Researcher: The target is a bacterial ABM domain-containing protein: MSKKLSIIRFKPKPEHYDDFLQDVIENGKEREPGTHFVMKKDDEVIAIVIRDSEGFEQSAQDGVVNWLDERRPMLQEFDPVNRHTIPMTGDLIE

The starting nanobody, numbered sequentially, is: QVQLQESGGGLVQAGGSLRLSCAASGSNFRRYDMGWYRQAPGKQREFVAISRGDDTKYAGSVKGRFTISRDNAKNTVYLQMNSLEPEDTAVYYCNVRSPEFEYWGQGTQVTVSA

All structures and binding outcomes here are computed rather than measured.

Is R31I with F101M predicted to improve on the start?

Modeller: No, it is a large step backward, with no reliable pose. Originally, binder R31 in CDR1 hydrogen-bonds to target N66, which isoleucine's side chain cannot do. Binder F101 in CDR3 rests against target F56 and Q61, where methionine may substitute poorly for a ring.

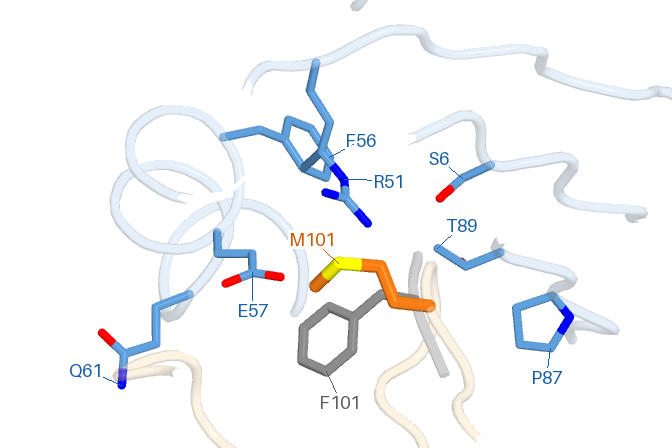
F101M near target F56 and Q61, with old side chains gray, new ones orange and target residues blue. Only one of the repeated predictions is pictured each time, with dashes for its possible hydrogen bonds; the description keeps to bonds found in a majority of the models.

Researcher: Is Y32R with R97K predicted to bind worse than the start?

Modeller: Yes, far worse, and its placement is uncertain. Binder Y32 in CDR1 covers target V65, an unlikely home for a charge. Binder R97 in CDR3 hydrogen-bonds to target N82 and lies against P87; lysine keeps the charge but offers fewer bonding directions.

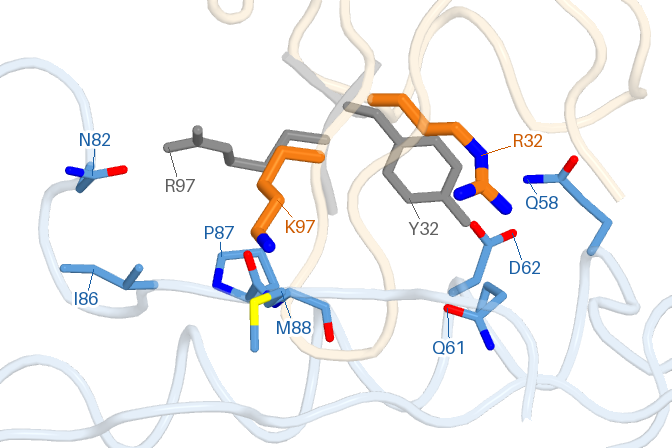
Y32R and R97K, overlaid on the earlier pose, near target Q61, N82 and P87.

Researcher: Do N28G, R97D and Y103P leave predicted binding intact?

Modeller: No, they impair it severely, leaving no trustworthy pose. Binder N28 had a backbone bond to target Q58, and Y103 only grazed target F56. Glycine and proline could disturb their loops, while aspartate reverses the charge at binder position 97.

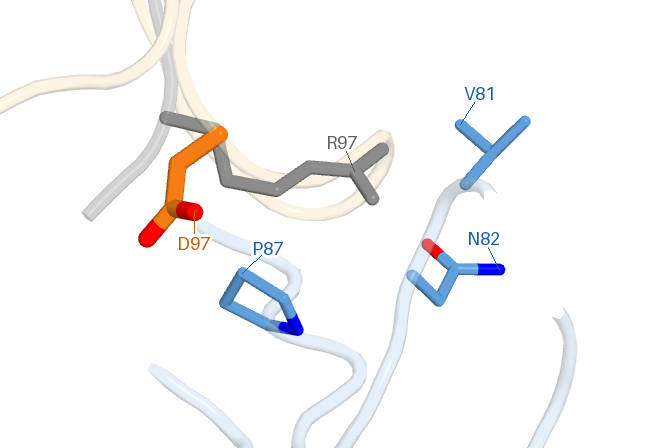
R97D, overlaid on the earlier pose, near target V81, N82 and P87.

Researcher: Are R31N, P99V and E102A together harmful or helpful?

Modeller: Very harmful, the predictions suggest, with no convincing pose. In CDR3, binder P99 sat on target V64, V65 and L68, and E102 lay along target P87, M88 and T89. Shortening binder residues 31 and 102 may cost contact, but nothing separates the substitutions.

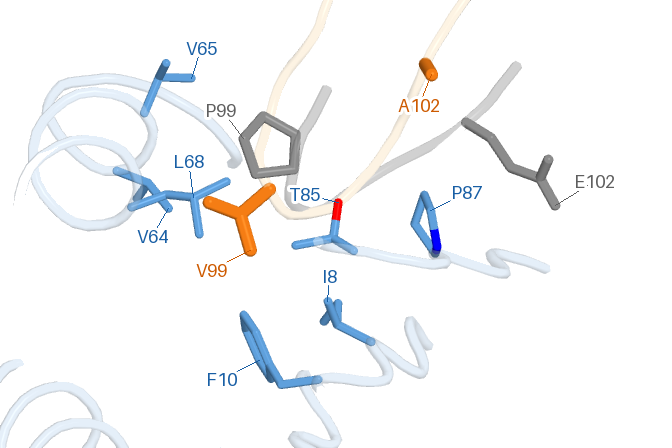
P99V and E102A near target V64, L68 and P87.

Researcher: Is the design with N28Y, R97T and F101S a predicted improvement?

Modeller: No, it falls far behind and has no dependable pose. Threonine and serine are probably too small to replace binder R97 against target N82 and F101 against target F56.

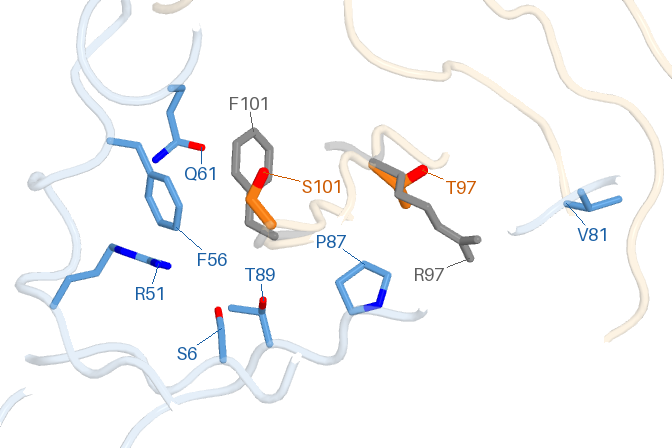
F101S and R97T, overlaid on the earlier pose, near target F56, Q61 and P87.

Researcher: Is S27I with E100W expected to bind worse than the start?

Modeller: No, better, and it becomes the best design so far. In CDR1, binder position 27 trades a hydrogen bond to target Q58 for packing on Q61. In CDR3, position 100 gives up a salt bridge to target R31 but keeps its backbone bond to S6. The tryptophan touches target I8 and V64 as before, and adds F10, N27, V49 and W67. Covering this largely hydrophobic patch may offset the lost polar contacts.

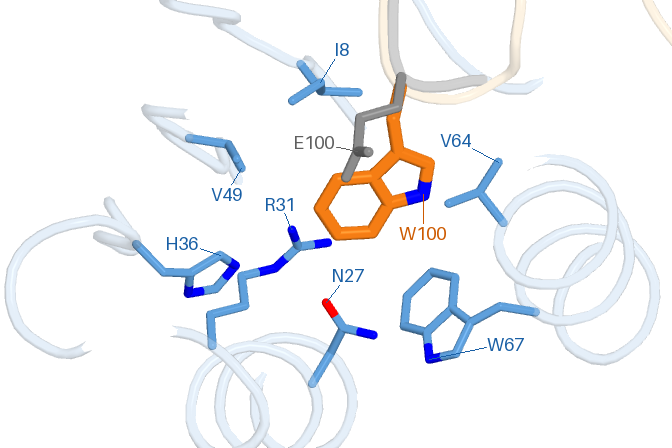
E100W among target I8, R31, V49, V64 and W67.

Researcher: On that design, do S98G and P99V leave modelled binding intact?

Modeller: No, they weaken it greatly. Binder position 98 only brushes target P87 either way. Valine at 99 still touches target V64 and L68, but loses V65 and a backbone bond to T85, perhaps because the loop shifts.

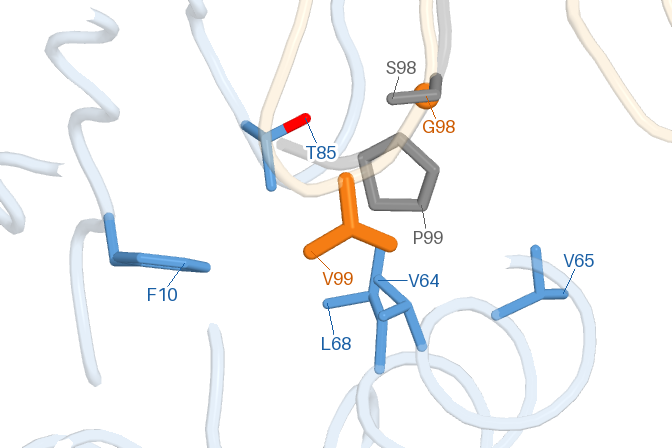
P99V and S98G near target V64, V65, L68 and T85.

Researcher: Is P99V with E102S harmful or helpful?

Modeller: Very harmful, by prediction, and no pose is credible. Serine offers less surface than binder E102 did to target P87, M88 and T89, though the valine could also be responsible.

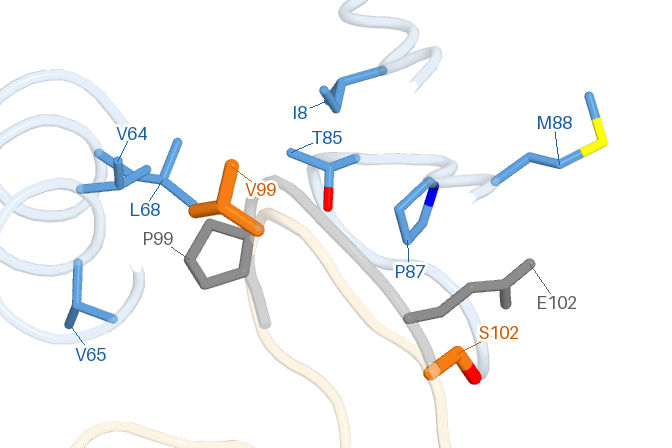
P99V and E102S near target V65, P87 and M88.

Researcher: Are K57Y, S98G and W100E predicted to improve on the best design so far?

Modeller: Yes, and all three carry forward alongside I27. Binder E100 recovers its salt bridge to target R31 and hydrogen bond to Q61, and binder N28 bonds to target Q58 again. Y57 in the binder's CDR2 makes no lasting contact, and G98 only skims target T85 and P87. The restored polar contacts may help, but glutamate is not compared with tryptophan in isolation.

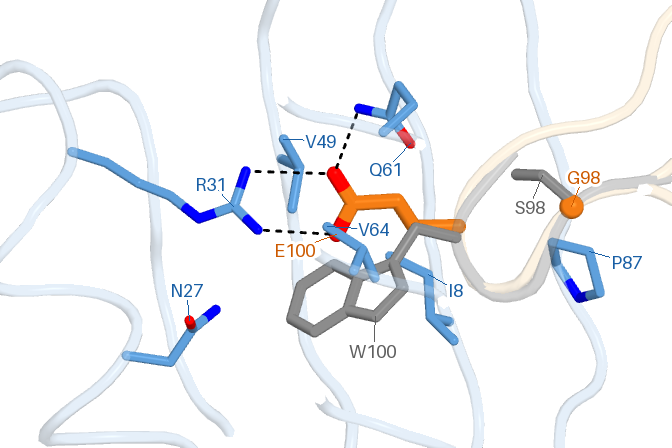
W100E and S98G near target I8, R31, Q61 and P87.

Researcher: Is the design with I27M, R52L and E102Y expected to bind worse?

Modeller: Yes, much worse, without a reliable pose. Binder R52 in CDR2 was hydrogen-bonding to the backbone of target P80 and V81, which leucine's side chain cannot do. Binder I27 against target F56 and E102 beside target T89 change too, so the cause is unresolved.

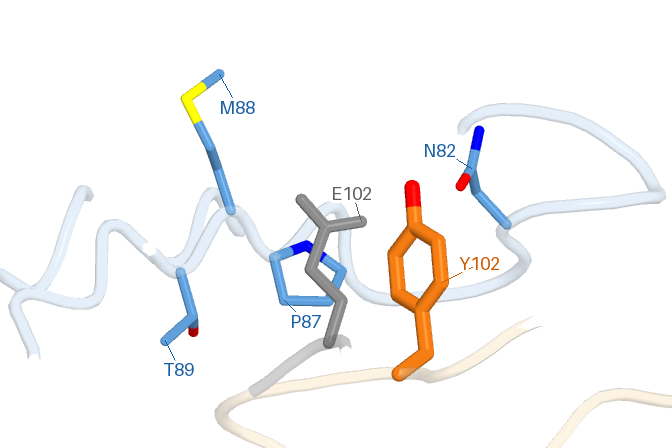
E102Y near target P87, M88 and T89.

Researcher: Do Y32L and R52W leave predicted binding intact?

Modeller: No, they impair it. Binder Y32 by now packs against target F56, Q61 and V65 and hydrogen-bonds to Q58 and D62; leucine hardly reaches the surface. Binder W52 still leans on target R83 but loses the bonds to P80 and V81. New salt bridges elsewhere apparently do not compensate.

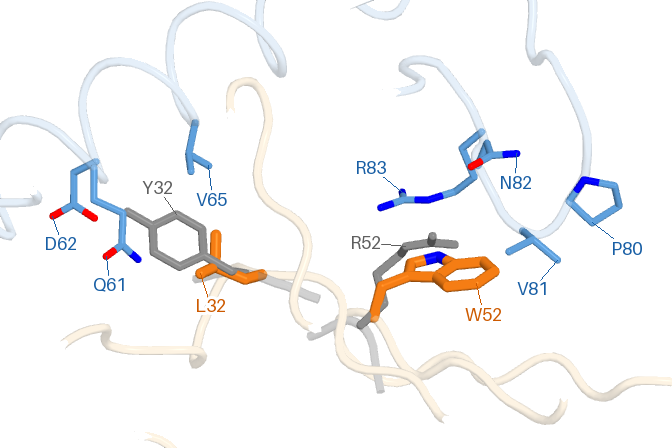
Y32L and R52W near target D62, V65, P80 and R83.

Researcher: Is I27S with R52Y harmful or helpful?

Modeller: Harmful, according to the prediction. Binder S27 still touches target F56 and adds a bond to Q58. Binder Y52 keeps the bond to target P80 but loses V81. Arginine's several hydrogen-bond donors may suit this loop, despite the like charge of target R83 nearby.

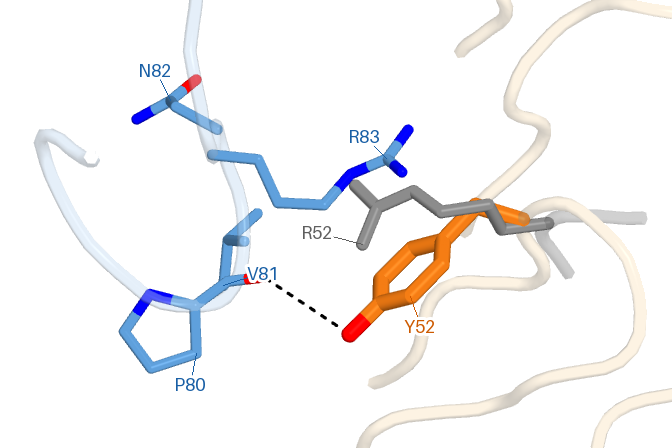
R52Y near target P80, V81 and R83.

Researcher: Is I27N with R31K a predicted improvement?

Modeller: No, a large step backward. Binder position 27 moves from target F56 to E57 and Q58. Binder K31 forms a salt bridge with target D62, but loses arginine's packing on V65 and bond to N66. Positive charge alone seems insufficient, though the asparagine may share the blame.

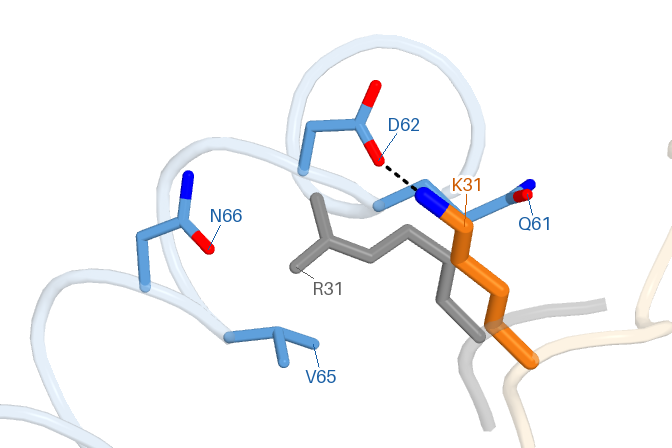
R31K near target D62, V65 and N66.

Researcher: Is P99W with E102M expected to bind worse?

Modeller: Yes, far worse. Binder W99 gains target F10, W67 and T85 but leaves V64, while M102 loses packing on target M88 and T89. CDR1 also loses its backbone bond to target Q58, so the bulky ring may be displacing the binder.

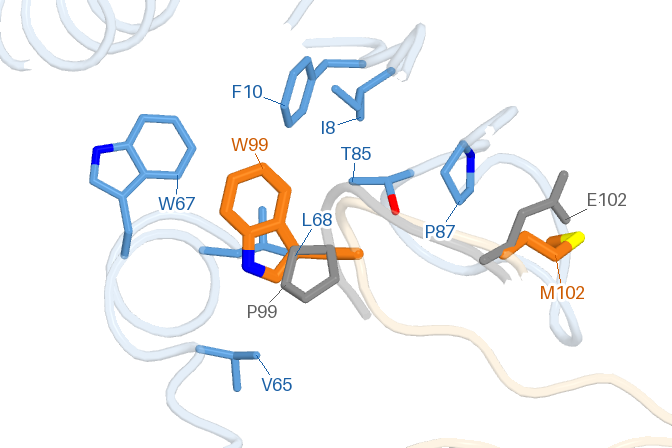
P99W and E102M near target F10, W67, L68 and P87.

Researcher: Do G53P and P99V leave modelled binding intact?

Modeller: Yes, and they improve it, so both join the best design so far. Binder V99 touches target V64, V65 and L68, just as proline did, and position 53 in CDR2 has no stable contact before or after. The contacts do not explain the gain; proline might stiffen CDR2. V99 and G98 fared badly together beside W100, so their effect probably depends on the rest of the binder.

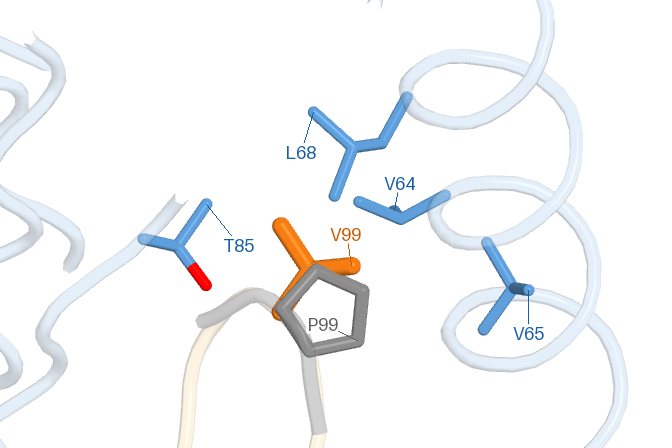
P99V against target V64, V65 and L68.

Researcher: Is F101Y with E102I harmful or helpful?

Modeller: Very harmful, as modelled. Binder Y101 keeps target F56 and Q61. I102 retains the backbone bond to target T89, but packs on P87 and M88 instead of M88 and T89. Such small changes do not readily explain the drop.

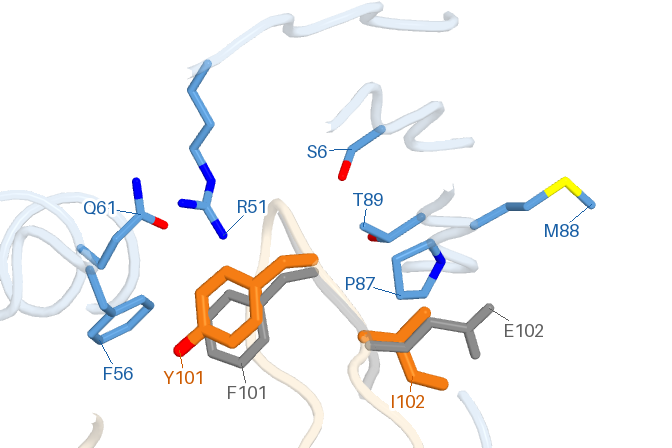
F101Y and E102I near target F56, Q61, M88 and T89.

Researcher: Is Y32V with R97I predicted to be an improvement?

Modeller: No, a major setback. Binder V32 loses all of tyrosine's steady contacts. Binder I97 still touches target P87, but lacks arginine's hydrogen bonds to N82 and T85. Both positions seem to need reach and polar groups.

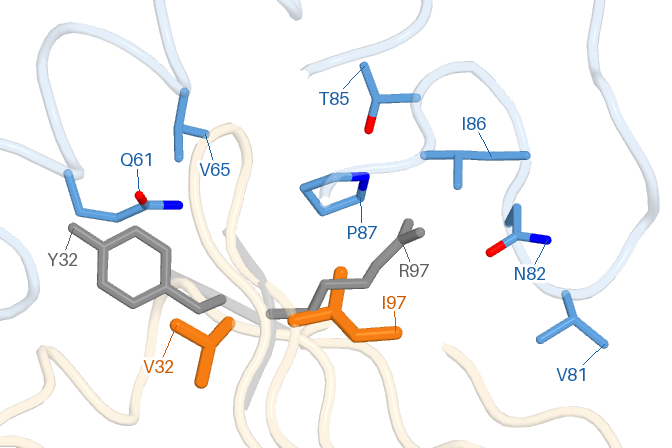
R97I and Y32V near target V65, N82, T85 and P87.

Researcher: Which design is best overall, and what does this target want?

Modeller: It carries S27I, G53P, K57Y, S98G and P99V, and is predicted to bind far better than the start, with a confidently modelled interface: QVQLQESGGGLVQAGGSLRLSCAASGINFRRYDMGWYRQAPGKQREFVAISRPDDTYYAGSVKGRFTISRDNAKNTVYLQMNSLEPEDTAVYYCNVRGVEFEYWGQGTQVTVSA

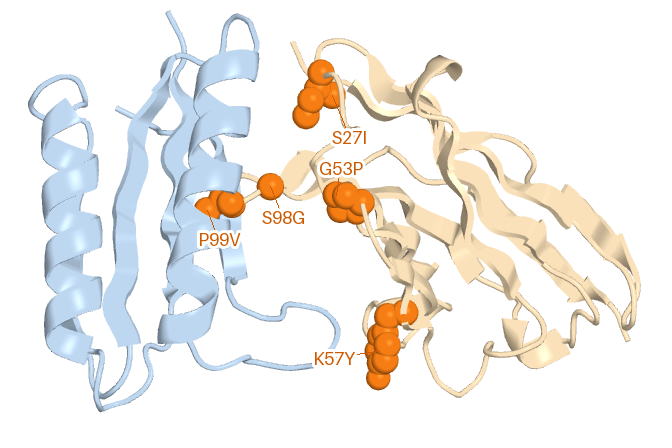
The final complex, with the target pale blue, the binder pale orange and substituted side chains as orange spheres.

The predictions favor a compact hydrophobic residue at binder position 99 against target V64, V65 and L68, and binder I27, Y32 and F101 gathered around target F56. Binder Y32 also hydrogen-bonds to target D62, while F47 and, in this design, Y57 pack on target V81.

They favor arginine at binder position 31 for target V65 and N66, at 52 for the backbone of P80 and V81, and at 97 for N82 and T85. Binder E100 pairs with target R31, although tryptophan also features there in an improved design, and binder E102 lies along target M88 and T89. Backbone bonds from these two positions to target S6 and T89 hold CDR3 against the strands.

The designs to avoid are those replacing the three arginines, even with lysine, or changing binder Y32, F101 or E102, or placing tryptophan at 99. Because substitutions always come in groups, these are predicted preferences of combinations, and no single residue's contribution is established.